Mutating a minibinder against a Triticum urartu leucine-rich repeat protein

The target is the leucine-rich repeat-containing N-terminal plant-type domain-containing protein from Triticum urartu.

Target sequence: AAAASSSSSNTTDFETLLCLKLHLSNSPNSVLGSWVQNNSLPFCSWLGVTCNASRVVALDLENSGLNGRIPPCIANLTLLSRIHFPENLLSGHIPAQLGQLSRLSYLNLRSNSLTGSIPNTLSFTSLQVIDVGNNKLSGDIPESLGTLRNLSVYAFLAIA

Starting 64-residue minibinder: MSDDALYMPNKGQPIIVRIRMEEEVYKSALRFLKVFAKNNGYKIVKIEPDPEDPDFAIVELEKV

Modelled complex:
């Protein structure tokens, strides 16, 4: 069995969600304002958070008042398979650290204000769906994304 | 919106992709699609303007 001394993945996931709360929104009126821990609302019950076996596997924050940036700490949710953040006001770059999420299969960042380029590190994931449309991204679509074996839905193309 | 979010094609059905016609975006997207098609057993069979939005082209891929 894995050693219990590995830094508890529940504790890392919790700390990461707090990092996300700090960085994804500058507004107290966002959905993330409800992300407060108490005995009756553990983090797997927070709005937009889906867990499997007490580990975070999906984040669903469509139109949730996100007006900050996607922080690199999101890569510490090592079992994350789904990121769904469309229709927000997120700015900054798509972090290259998303490529560390080897189980990530669904990435939807459509209709935000993201800038910079699409990271070529996304080719190290299991992405089947990538929608980064209607943003302010620039630069080339990385050719290496063509190596993703089950990629079926693509909206790379609202690059200004 | 429907085109870029709707389909996982059934086996044997073509993949339909919309590409913005802006020159640098278009070139980059075609390079990506050529690699994708090669690695996933598809070929590009048709490229034509989107009749509903002239800022886009529709690219059709078929399983080889």
């Amino acid at each position: 069995a894995a050693a219990a001394s590995s830094s508890s993945s529940n504790t890392t996931d919790f700390e990461t969600l707090l990092c996300l709360k700090l960085h994804l929104s500058n507004s107290p009126n966002s959905v993330l304002g409800s992300w407060v821990q108490n005995n009756s609302l553990p983090f797997c019950s927070w709005l937009g958070v889906t867990c499997n076996a007490s580990r975070v596997v999906a984040l669903d924050l469509e139109n949730s008042g996100l007006n900050g940036r996607i922080p690199p700490c999101i890569a510490n949710l090592t079992l994350l398979s789904r990121i769904h953040f469309p229709e927000n006001l997120l700015s900054g770059h798509i972090p290259a650290q998303l490529g560390q999420l080897s189980r990530l299969s669904y990435l939807n960042l459509r209709s935000n204000s993201l800038t910079g380029s699409i990271p070529n590190t996304l080719s190290f994931t299991s992405l089947q769906v990538i929608d980064v449309g209607n943003n302010k991204l620039s630069g080339d679509i990385p050719e290496s994304l063509g190596t993703l074996r089950n990629l079926s839905v693509y909206a790379f193309l609202a690059i200004a | 919106m429907s085109d870029d979010a709707l389909y996982m094609p059934n086996k044997g059905q073509p993949i339909i992709v919309r590409i913005r016609m802006e020159e640098e975006v278009y070139k980059s997207a075609l390079r990506f699609l050529k690699v994708f098609a090669k690695n996933n057993g598809y070929k590009i069979v048709k490229i034509e303007p989107d009749p509903e939005d002239p800022d886009f082209a529709i690219v059709e891929l078929e399983k080889v």

All structures and outcomes here are computed predictions, and none has been tested by experiment.

1. The starting design, the first reference, has no reliably modelled position on the target, so its helix residue S28 has no known partner. Does S28→T hurt binding? Yes, predicted binding suffers, and serine stays. The mutant cannot be placed reliably either, so no contact explains the loss.

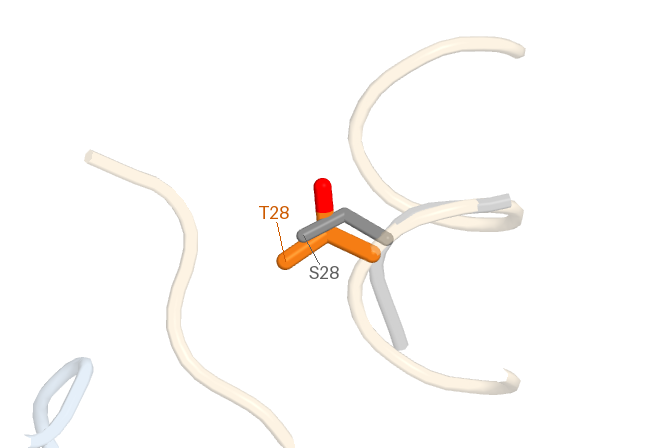
S28→T, with the old binder laid onto the new pose, the old side chain gray and the new one orange; target residues, blue in these close-ups, are too distant to appear here. The close-ups each come from a single predicted structure, whose polar contacts are dashed; the discussion ignores those that don't recur across predictions.

2. V17 and R20 lie in the binder's second strand, also without assignable contacts. Does V17→A + R20→D improve complementarity with the target? No, modelled binding worsens, and both are dropped. The pose remains uncertain. Alanine and aspartate are poor strand formers, which may weaken the fold, but neither is tested alone.

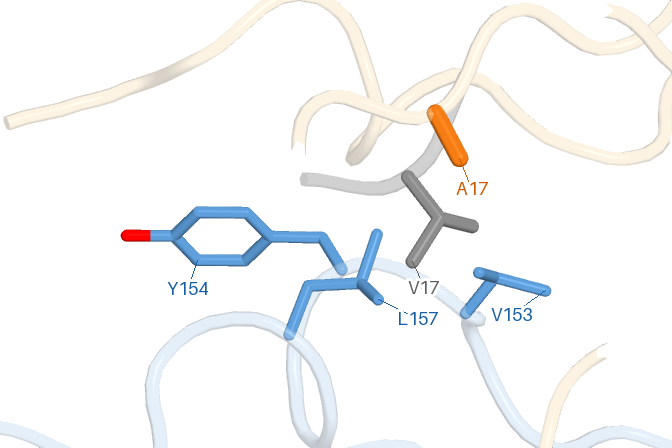
V17→A, shown with target V153, Y154 and L157.

3. F36→M + N39→K alters two helix residues of the still unplaced binder: keep or toss? Toss, since binding is predicted to worsen. The pair removes an aromatic ring and adds a positive charge, but with no trustworthy pose before or after, the cause is unclear.

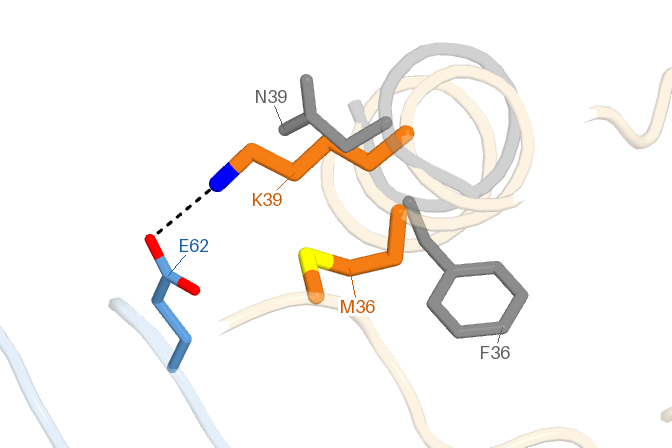
F36→M + N39→K with target E62, the old binder laid onto the new pose.

4. V25, in the binder's helix, likewise has no defined partner. Should V25→I be considered a gain-of-binding mutation? Yes, it gains predicted binding, and this design becomes the reference. The binder now takes a definite pose, with I25 against target I159. The extra carbon may help it reach that hydrophobic loop residue.

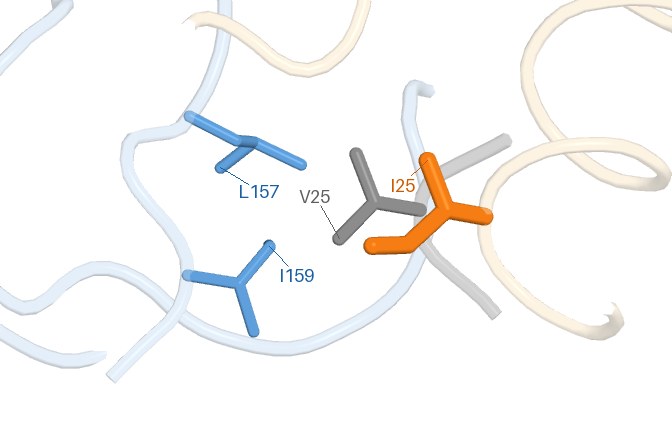
V25→I, shown with target L157 and I159.

5. Binder loop residue D3 only grazes target L157. Does D3→K hurt binding? Yes, it is expected to, and the reference stands. The pose becomes uncertain again. So faint a contact hardly explains this, though the charge reversal may matter at longer range.

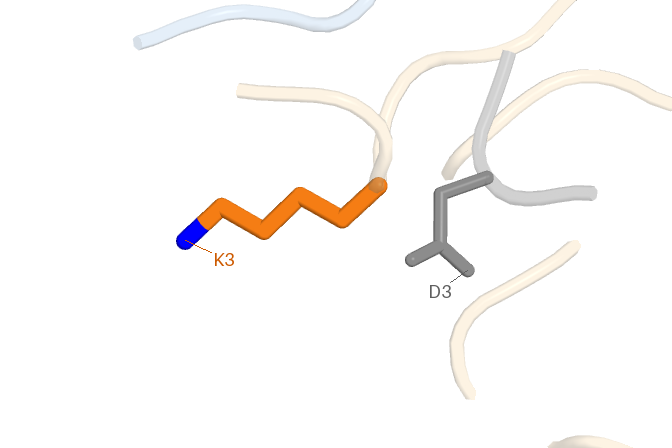
D3→K, with the variant laid onto the earlier pose and no target residue near enough to draw.

6. Binder S28 now rests against target D140 and hydrogen-bonds to the backbone of target I141. Does S28→T improve the fit in this setting? No, computed binding is far worse, and serine is retained. No dependable pose survives. Threonine keeps the hydroxyl, so its added methyl probably crowds a close approach to the target backbone.

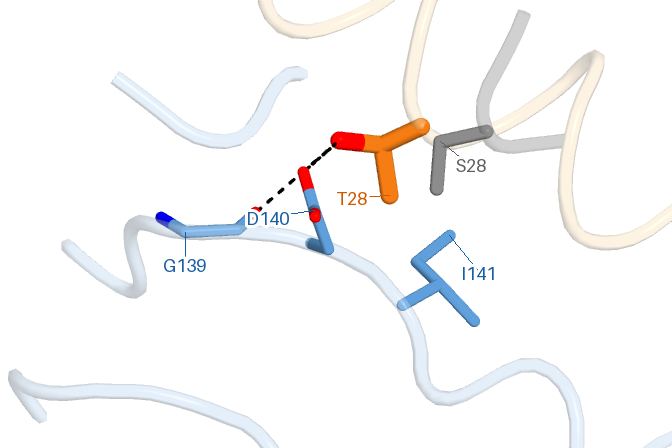
S28→T, shown with target G139, D140 and I141.

7. M8, in the binder's first strand, lies against target Y154 and shares a backbone hydrogen bond with it. Binder helix residue F32 nestles among target I141, L145, G146, L151, Y154 and F156. Is M8→Y + F32→Y one to keep or toss? Toss, as predicted binding falls sharply. The binder loses its defined placement. A hydroxyl at position 32 may be unwelcome in that nonpolar patch, although the bulkier residue 8 could contribute.

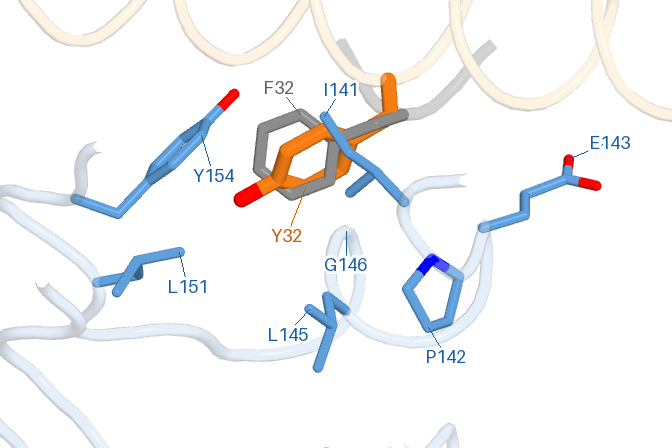
F32→Y among target I141, P142, E143, L145, G146, L151 and Y154.

8. P9, in the loop after the binder's first strand, brushes target S152 and V153. Does P9→E count as a gain-of-binding mutation? Yes, the modelled gain is large, making this the new reference. E9 touches the same residues just as lightly, but its neighbors adjust. Binder A5, M8 and N10 gain packing against target F156, L151 and S152 respectively, while binder D4 loses it with target A155, and binder L6 with target F156. Removing proline's backbone constraint plausibly lets the strand settle better.

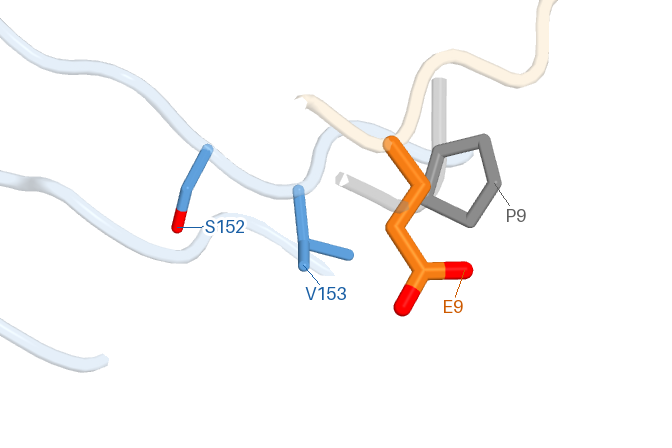
P9→E, shown with target S152 and V153.

9. Binder S28 still meets target D140 and the backbone of target I141. Does S28→R hurt binding? Yes, predicted binding weakens, and the mutation is discarded. R28 forms a salt bridge with target D140, and binder N40 gains a hydrogen bond to the backbone of target G146. However, serine's hydrogen bond disappears, as does the bridge from binder R31 to target D140. The design seems to trade one salt bridge for another while giving up a well-placed hydroxyl.

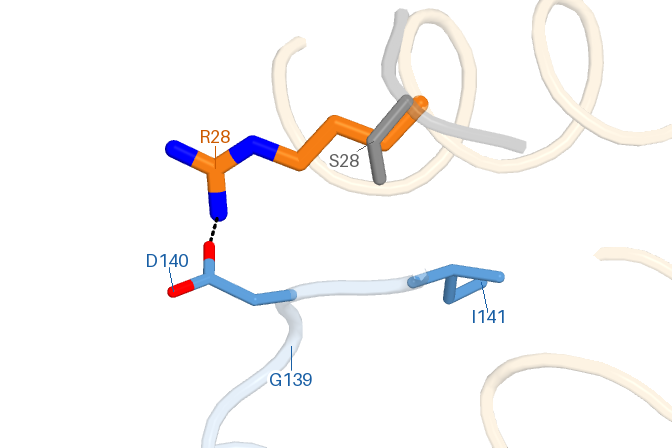
S28→R, shown with target G139, D140 and I141.

10. Binder M8 presses on target L151 and pairs with the backbone of target Y154, while binder loop residue N10 has both packing and a backbone hydrogen bond with target S152. Does M8→I + N10→A improve complementarity? No, binding is predicted to be much worse, and neither is kept. Both backbone bonds persist, but I8 leans on target Y154 instead of L151, and A10 loses the packing on target S152. Backbone pairing alone appears insufficient, though either mutation could be responsible.

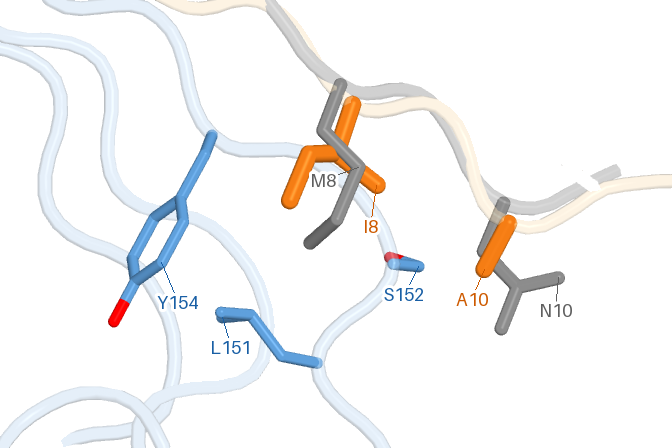
M8→I + N10→A, shown with target L151, S152 and Y154.

11. With binder D3 skimming target L157 and binder M8 reaching target L151, should D3→T + M8→Y be kept or tossed? Tossed, because computed binding declines. T3 makes only glancing contact with target L157 and I159. Y8 keeps the backbone bond but lies against target S152 and Y154, and binder L6 and F32 replace A5 against target F156. Position 8 has again left target L151, suggesting that flexible methionine suits that spot.

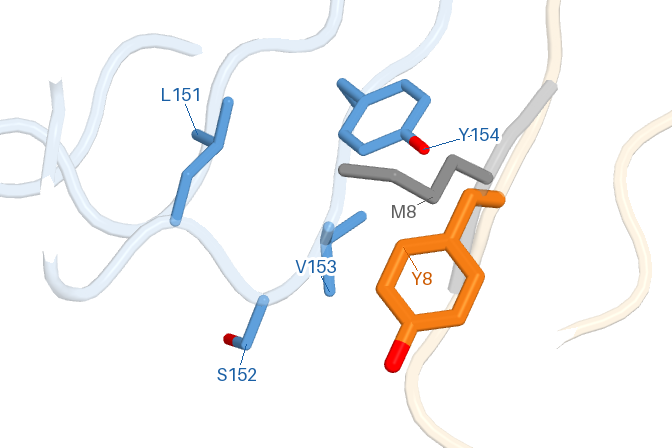
M8→Y, shown with target L151, S152, V153 and Y154.

12. In the reference, binder F32 covers target I141, L145, G146, L151 and Y154. Is F32→G a gain-of-binding mutation? No, it loses a great deal of predicted binding, and phenylalanine stays. The binder can no longer be placed with confidence. Glycine probably leaves the hydrophobic patch uncovered and may also loosen the helix.

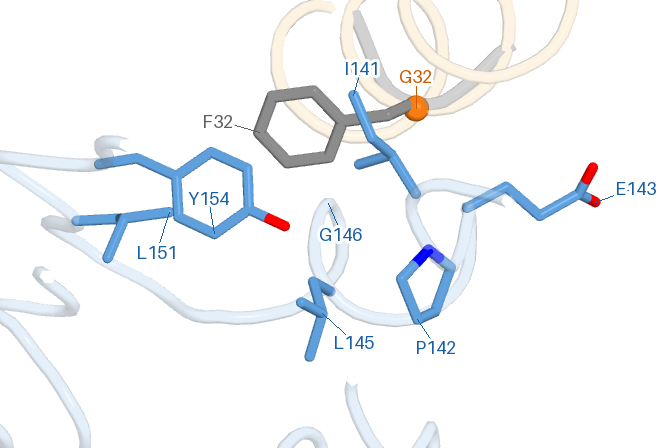
F32→G laid onto the earlier pose, with target residues including I141, L145, G146, L151 and Y154.

13. Binder D3 has only its light contact with target L157, whereas A5, in the first strand, sits against target F156 and pairs with its backbone. Does D3→I + A5→V hurt binding? Yes, severely in the prediction, so the reference holds. The pose shifts: I3 takes over the bond to target F156 and contacts target I141, while V5 scarcely reaches target Y154. Binder D4 loses its salt bridge to target R110, L6 its packing on target I141, and M8 its backbone bond to target Y154. The added hydrophobic bulk may pull the strand into a poorer alignment.

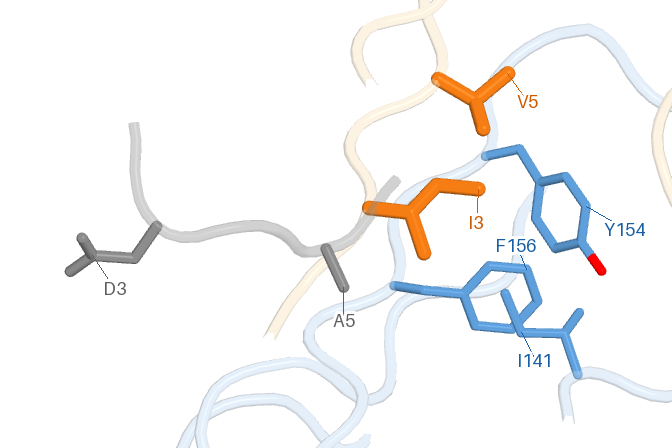
D3→I + A5→V with target I141, Y154 and F156, the old binder laid onto the new pose.

14. Binder loop residues Q13 and M21 make no lasting contact with the target. Does Q13→D + M21→R make the binder a better match? Yes, predicted binding improves, and both enter the reference. Neither new residue steadily touches the target, so contacts do not explain the gain. Charged side chains may simply suit these loops.

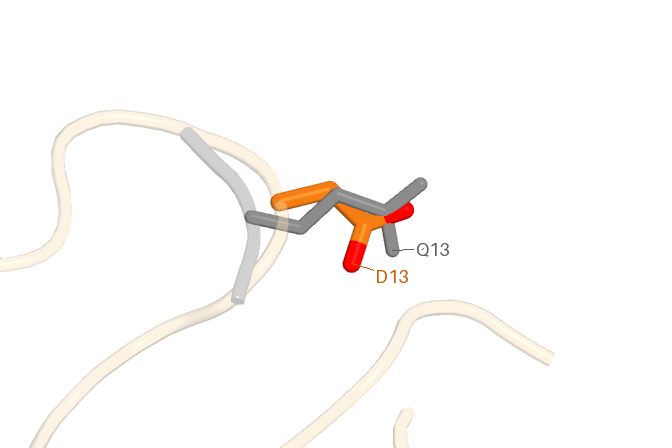
Q13→D, with no target residue close enough to draw.

15. Binder S28 bonds to the backbone of target I141, and binder F32 occupies the adjoining hydrophobic patch. S28→I + F32→I: keep or toss? Toss, for modelled binding drops steeply. No reliable pose remains. Losing the hydroxyl, losing the ring, or putting two β-branched residues in the helix could each contribute.

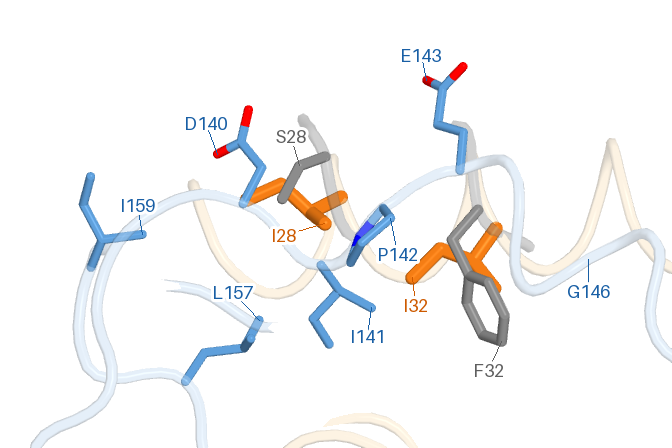
S28→I + F32→I, shown with target D140, I141, P142, E143, G146, L157 and I159.

16. F32→Q changes only the binder's ring that contacts target I141, L145, G146, L151 and Y154. Should it be considered a gain-of-binding mutation? No, the predicted loss is large, and F32 is retained. The placement again becomes uncertain. Glutamine is comfortable in helices, so the likelier problem is that a polar amide cannot replace a broad nonpolar surface.

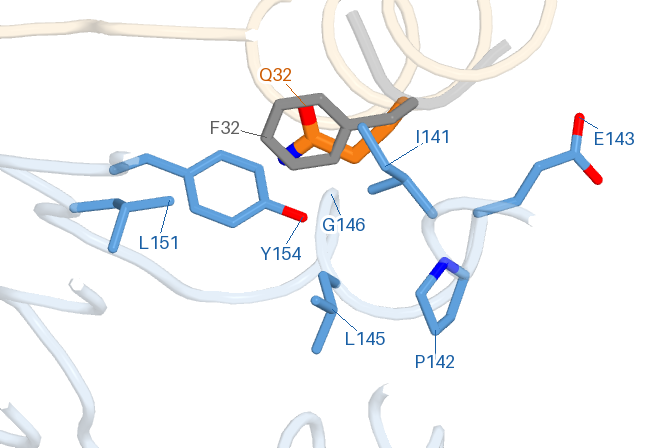
F32→Q among target I141, P142, E143, L145, G146, L151 and Y154.

17. In the binder's helix, I25 now lies against target A158, and K38 has no persistent target partner. Does I25→V + K38→E hurt binding? No, it is predicted to help, and both are carried forward. V25 contacts target L157, while E38 stays free of steady contacts. The first strand realigns: binder D4 gains packing and A5 a backbone bond with target A155, and binder L6 moves from target Y154 to V153. Binder M8 and N10 give up their backbone pairing with target Y154 and S152. Isoleucine's earlier advantage may depend on context, or E38 may outweigh its loss; the two mutations are not tested separately.

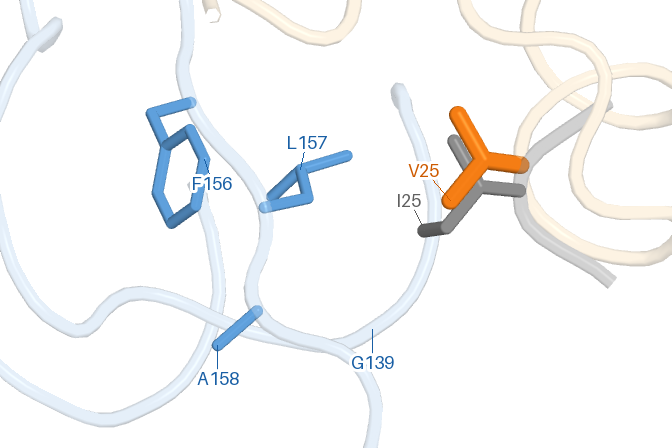
I25→V, shown with target G139, F156, L157 and A158.

Design 17 is the best overall, with a confidently modelled interface and far better predicted binding than the start. It carries P9→E + Q13→D + M21→R + K38→E, with position 25 back at valine.

Final sequence: MSDDALYMENKGDPIIVRIRREEEVYKSALRFLKVFAENNGYKIVKIEPDPEDPDFAIVELEKV

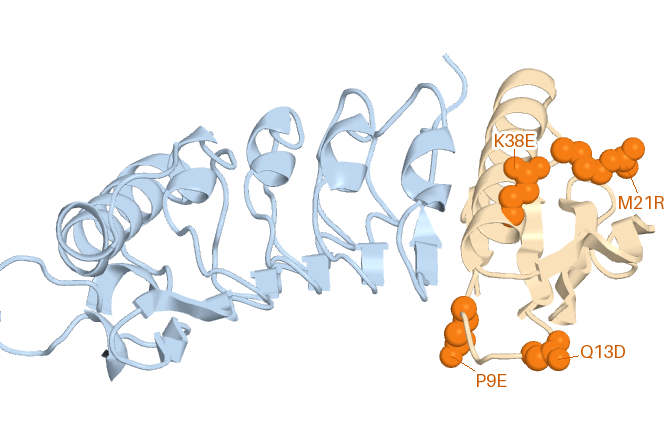
The whole final complex, with the target pale blue, the binder pale orange and side chains that differ from the start as orange spheres.

Against this target, the predictions favor a helix covering the hydrophobic patch around target I141, L145 and L151, together with a strand pairing with the backbone of target V153 and A155. On the binder's helix, they favor phenylalanine at 32 for that patch and a small serine at 28 to bond with the backbone of target I141. Binder F36 extends the packing on target L151, an aliphatic residue at 25 meets the target's terminal loop, and salt bridges join binder R31 to target E143 and binder D4 to target R110.

In and around the binder's first strand, the predictions favor glutamate over proline at 9. On the weaker evidence of paired mutations, they also favor alanine at 5, methionine at 8, asparagine at 10, and charged residues away from the interface at 13, 21 and 38. They argue against larger side chains at 28, small or polar replacements at 32, lysine at 3, and added hydrophobic bulk at 3 and 5 together.